Side-chain swaps in a minibinder against a Micromonospora ABM domain-containing protein

The starting design was an 83-residue, three-helix minibinder, modelled with its third helix lying against an ABM domain-containing protein from Micromonospora. All structures and outcomes described here were predicted, not measured, and may not reflect real binding.

Target sequence: MSVITLTQFTIEPGVAGALRTRHTELVAAIRSATPGLVEARLGSVDEQTWVGIWRWDCAEHLQAARRIAPDLPETAAAFSLARAITADDVAVVDEH

Starting binder: NNYSKKEVKRFWKLAEELLKEAQKNRGKYSKKFIKRLKKTWKEAEKLRKLAKKKKDKELYKDYKKVAYYLKALLDAIKYFGRQ

Along helix 3, the binder's Ala72, Asp75, Ala76 and Phe80 gathered around target Phe79, while its Tyr79 lay on a target strand. Binder Leu19 and Gln23 in helix 1, with Tyr29 in the following loop, met target Asp71. Each mutant was made from, and compared with, the best design so far, called the parent.

With Y79L in helix 3, predicted affinity decreased relative to the parent. Leucine covered the same target residues as tyrosine, Ile85, Thr86 and Ala87, but binder Asp75 left Ile85 and a backbone hydrogen bond between binder Gly27 and target Arg67 disappeared. A flat ring may suit this strand better than a branched chain.

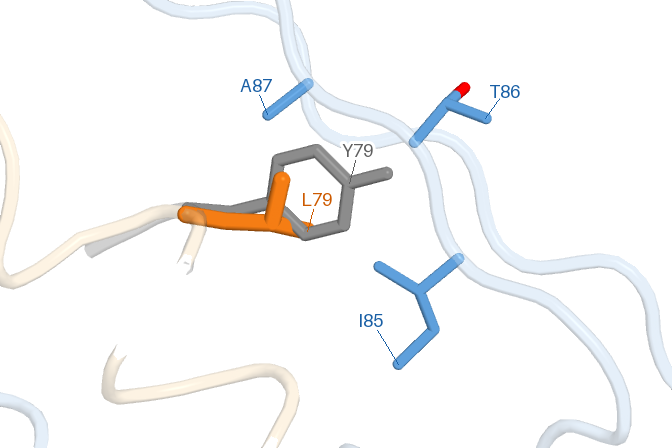
Y79L beside target Ile85, Thr86 and Ala87, with the old side chain gray, the new one orange and target residues blue. Throughout, dashed lines are the polar contacts of just the one model drawn; the text follows the consensus of the predictions, so the two can differ.

For predicted binding, A72G in helix 3 was strongly detrimental. Alanine's methyl group had rested against target Ala76, Phe79 and Ser80, which glycine hardly reached. In this parent, probably nothing made up for the missing packing or for glycine's greater flexibility.

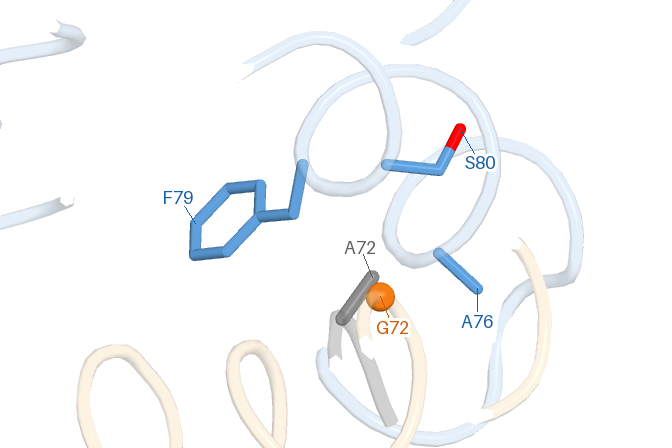
A72G beside target Ala76, Phe79 and Ser80.

Between A72L and the parent, the predicted advantage lay heavily with the parent. The mutant could not be placed reliably on the target. Leucine was presumably too large for the space that alanine occupied against the target helix.

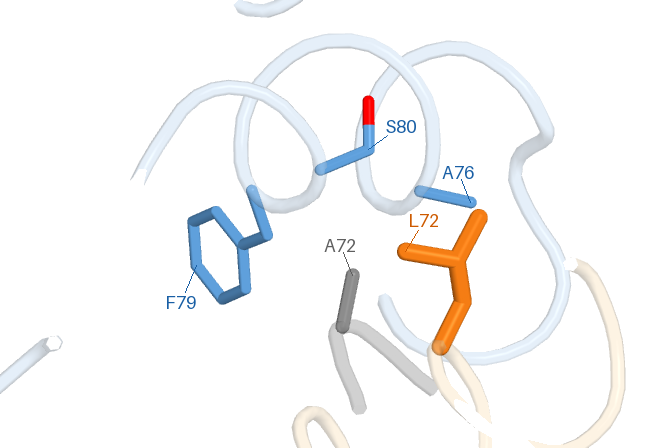
A72L beside target Ala76, Phe79 and Ser80.

The K71R mutant was predicted to grip the target more tightly, and became the parent. Lysine at this helix 3 position had no lasting contact, whereas arginine hydrogen-bonded to the backbone of target Ala82 and lay against Arg83. Its broad guanidinium group probably reached a backbone carbonyl more readily than lysine's amine did.

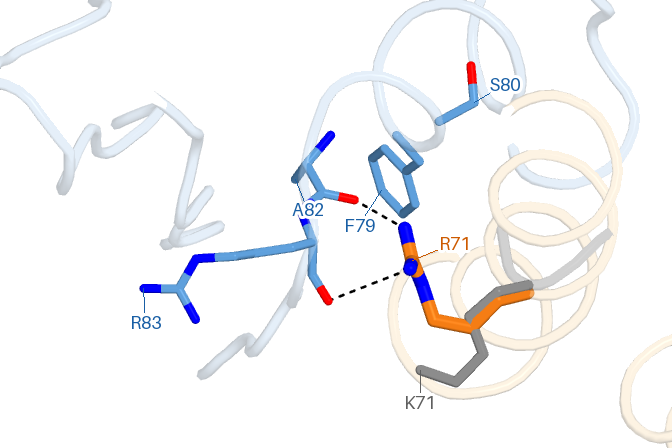
K71R beside target Phe79, Ser80, Ala82 and Arg83.

When A72G was made in this new parent, modelled binding moved sharply downward. Glycine again only grazed target Ala76, Phe79 and Ser80, and binder Phe80 lost touch with target Trp54. The added arginine was evidently not enough to offset the missing methyl group.

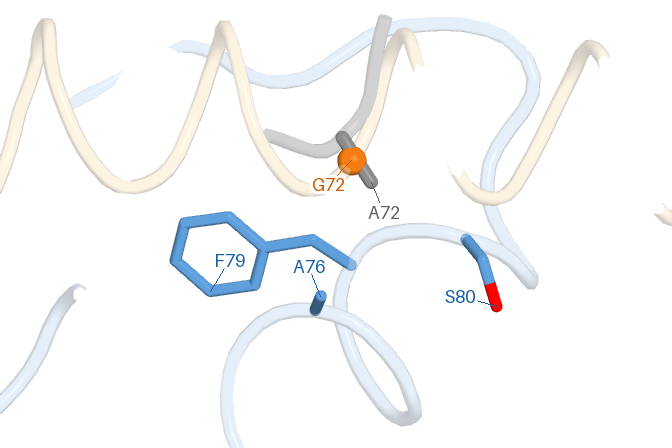
A72G beside target Ala76, Phe79 and Ser80.

The next swap, A22F in helix 1, greatly lowered predicted affinity. Alanine had only brushed target Asp71. Phenylalanine reached target Pro70, but binder Leu19 and Tyr29 lost their packing against Asp71, suggesting that the ring gained its contact by displacing useful neighbors.

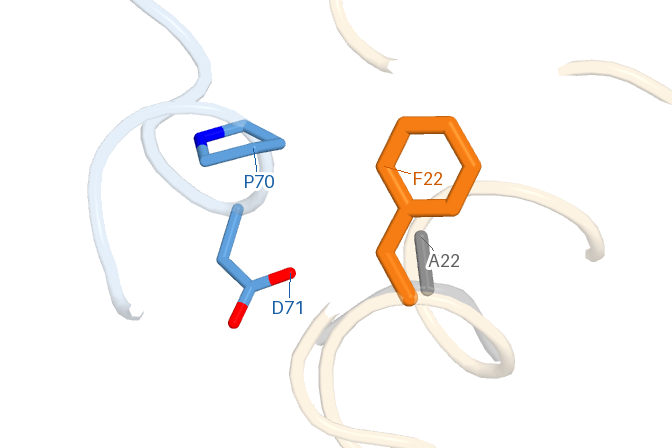
A22F beside target Pro70 and Asp71.

With E45K+I77V+R82K, computed affinity decreased greatly, and no reliable bound arrangement emerged. In the parent, Glu45 in helix 2 had no stable target contact and Ile77 in helix 3 skimmed target Pro70. The binder's loop residue Arg82 had formed a salt bridge with target Asp89 and a hydrogen bond to the backbone of Ala87. Lysine may not sustain both, but the mutant did not separate the three swaps.

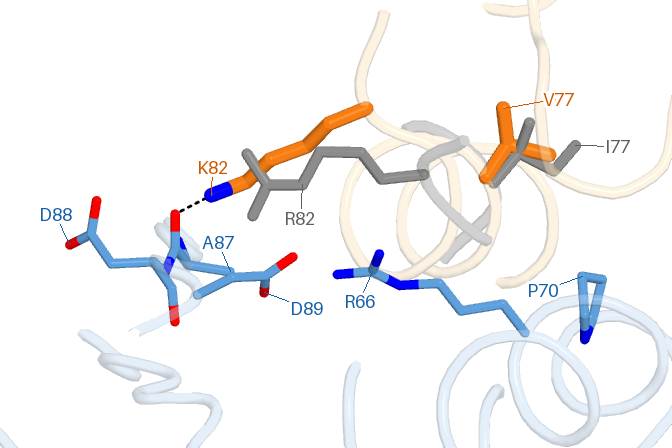
R82K and I77V beside target Arg66, Pro70, Ala87 and Asp89.

As far as predicted binding went, L14E was neutral, and the parent was kept. Neither side chain at this helix 1 position engaged the target, which probably explains why a new charge was tolerated.

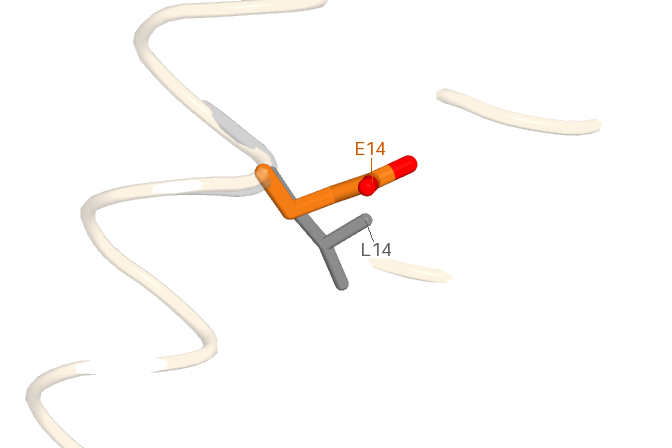
L14E, with no target residue close enough to be drawn.

L73M against the parent was a predicted tie, so the swap was not adopted. Leucine and methionine, hydrophobic residues of similar size, each made only glancing contact from helix 3 with target Ala76.

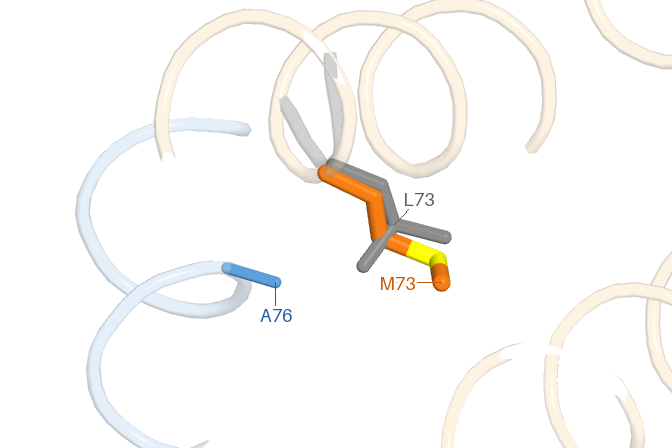
L73M beside target Ala76.

The G81A mutant was expected to hold the target less tightly. Both residues, at the end of helix 3, scarcely met target Arg66 and Pro70, but binder Phe80 lost its packing with target Trp54, as did binder Asp75 with target Ile85. Glycine may allow a backbone shape that helps seat the helix.

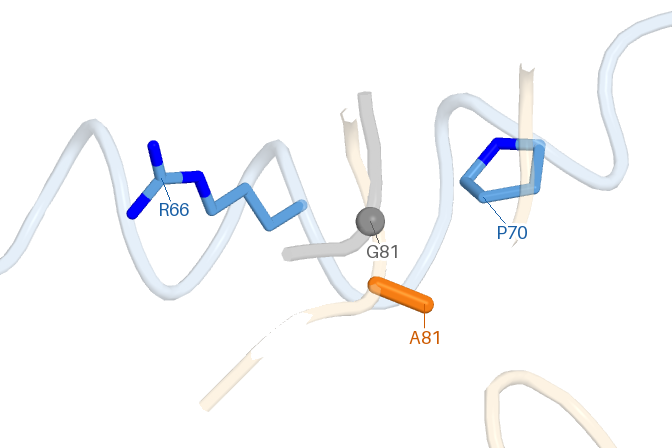
G81A beside target Arg66 and Pro70.

After R36L+A72G+L73M, modelled binding moved upward, and this mutant became the parent. Position 36 in helix 2 had no steady target contact before or after, and Gly72 gave up alanine's packing, but Met73 now pressed against target Ala76. Binder Tyr69 gained contact with target Ala77, and binder Arg71 added a hydrogen bond to the backbone of target Ser80, although binder Lys64 lost its salt bridge to target Glu12. Alone, A72G had been very harmful and L73M neutral, so the swaps appear to depend on one another. Perhaps glycine let the helix settle where methionine could supply the packing, though an indirect contribution from Leu36 cannot be excluded.

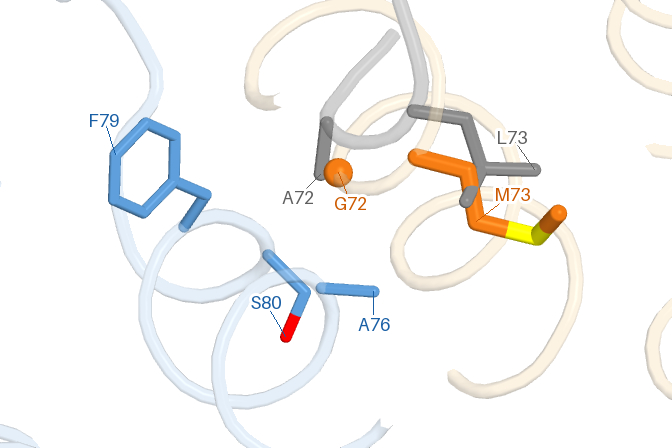
A72G and L73M beside target Ala76, Phe79 and Ser80.

The K57E swap neither raised nor lowered predicted affinity, and was not carried forward. This helix 3 position made no persistent target contact with either charge, so the reversal presumably had little to disturb.

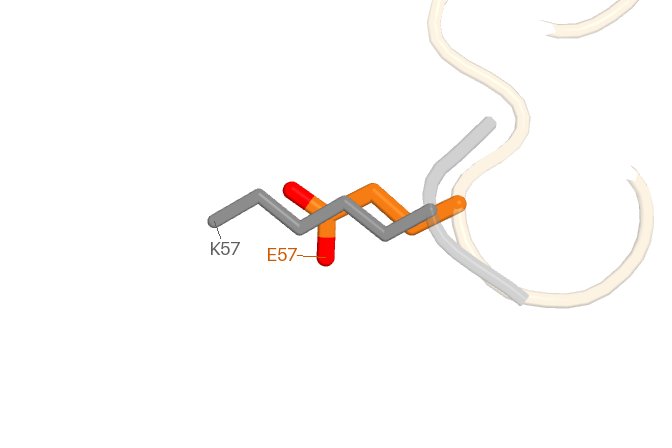
K57E, with no target residue close enough to be drawn.

With M73I, predicted affinity fell far below the parent's. Isoleucine lay against target Ala76 just as methionine had, so the contacts do not explain the loss. Its branch next to the backbone, absent from methionine and leucine, may fit this helical site poorly.

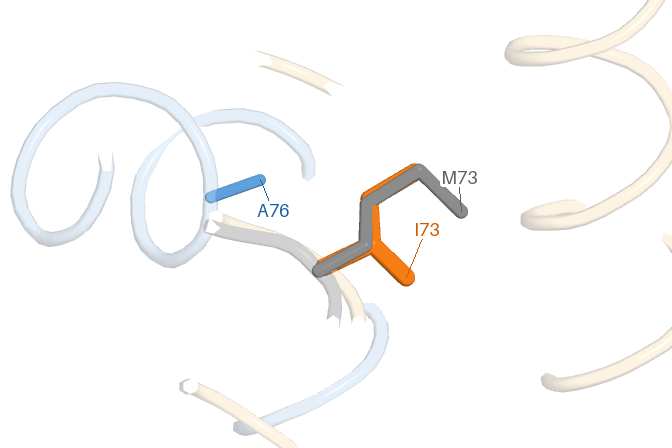
M73I beside target Ala76.

For computed binding, Y69K+A76F+F80D in helix 3 was severely detrimental, leaving no dependable placement on the target. Binder Tyr69 had covered target Ala76 and Ala77, binder Ala76 had fitted against target Pro70 and Thr75, and binder Phe80 had nestled among target Ile30, Trp54, Ala69, Pro70 and Phe79. Charges on nonpolar surfaces and a large ring in a small space could each have contributed.

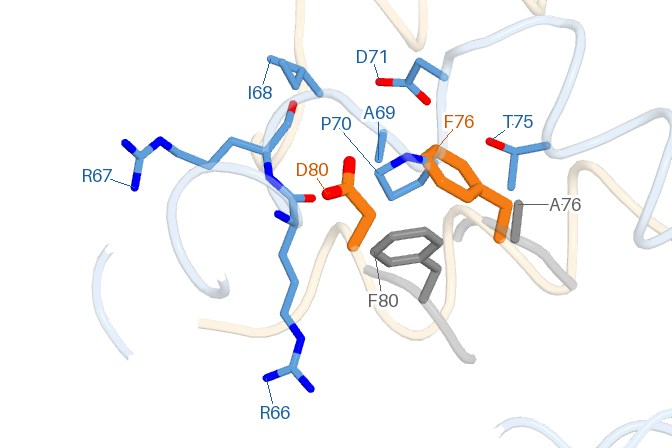
F80D and A76F laid onto the parent's pose, beside target Arg66, Ala69, Pro70 and Thr75.

Between Q23G and the parent, the prediction strongly favored the parent, and the mutant's position on the target was uncertain. Glutamine had leaned on target Asp71 and hydrogen-bonded to its backbone. Glycine removed that side chain and may also have loosened helix 1.

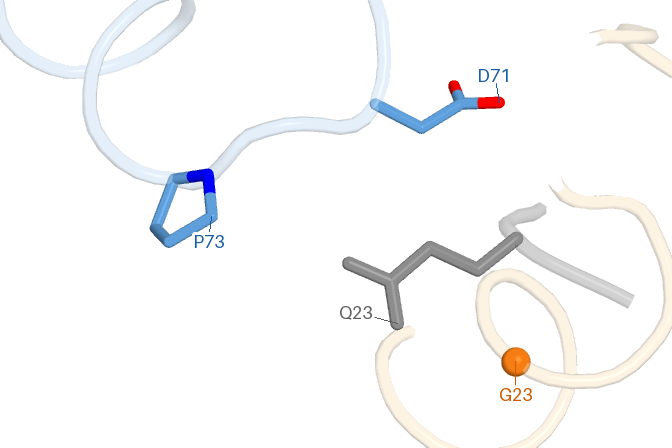
Q23G laid onto the parent's pose, beside target Asp71 and Pro73.

The I77V mutant was predicted to grip far less tightly. Both side chains only skimmed target Pro70, so direct contact explains little, but binder Arg71 lost its hydrogen bond to target Ser80 and binder Arg82 its packing with target Ala87. Isoleucine's extra carbon may help position helix 3. This swap could therefore have contributed to the earlier loss with E45K+I77V+R82K.

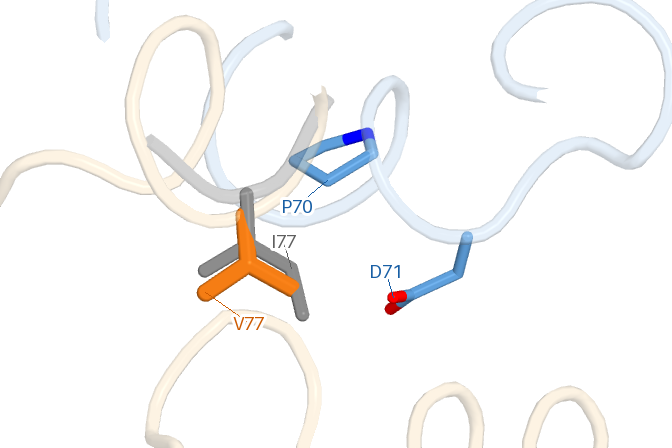
I77V beside target Pro70 and Asp71.

After L50K+K65E+R82K, modelled binding moved steeply downward. Positions 50 in helix 2 and 65 in helix 3 had no lasting target contact in either form, while Lys82 kept none of arginine's interactions with target Arg66, Ala87 and Asp89. That loss is a plausible cause, though the other swaps may have disturbed the binder's own fold.

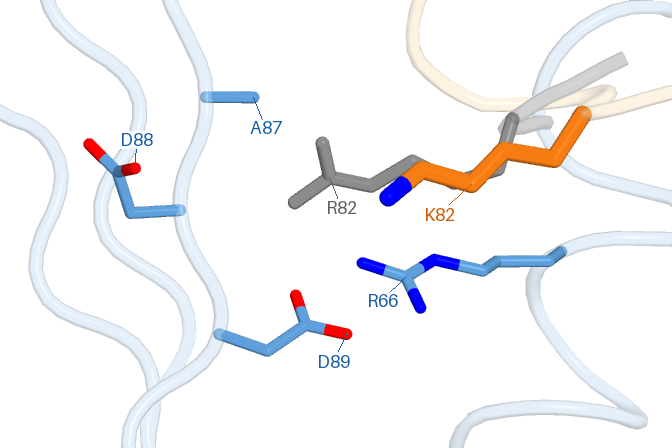
R82K beside target Arg66, Ala87, Asp88 and Asp89.

The best design overall carried R36L+K71R+A72G+L73M. It was predicted to bind far better than the starting design, through a confidently modelled interface.

Final binder: NNYSKKEVKRFWKLAEELLKEAQKNRGKYSKKFIKLLKKTWKEAEKLRKLAKKKKDKELYKDYKKVAYYLRGMLDAIKYFGRQ

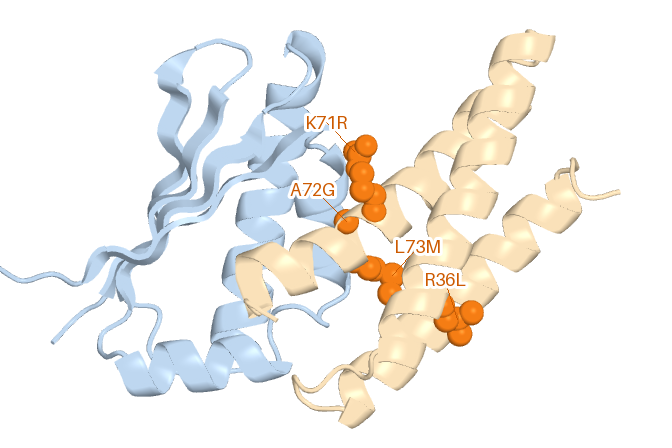
The final complex, with the target pale blue, the binder pale orange and side chains that differ from the start as orange spheres.

Against this target, the predictions favor a helix that sets an aromatic Phe80 into the hydrophobic patch around target Trp54 and Phe79, and lays its Tyr79 along target Ile85 and Ala87. The binder's small Ala76 sits against target Pro70, while its Leu19, Ala22, Gln23 and Tyr29 surround target Asp71. Arginine is favored at binder position 71, where it reaches the target backbone, and probably at 82, where it pairs with target Asp89.

The predictions also favor keeping binder Ile77 and Gly81 despite their slight contacts, and avoiding bulk at binder positions 22 and 72, glycine at 23, isoleucine at 73 and probably charge at 80. Position 72 is best kept small: alanine by default, with glycine favored only in the company of Leu36 and Met73.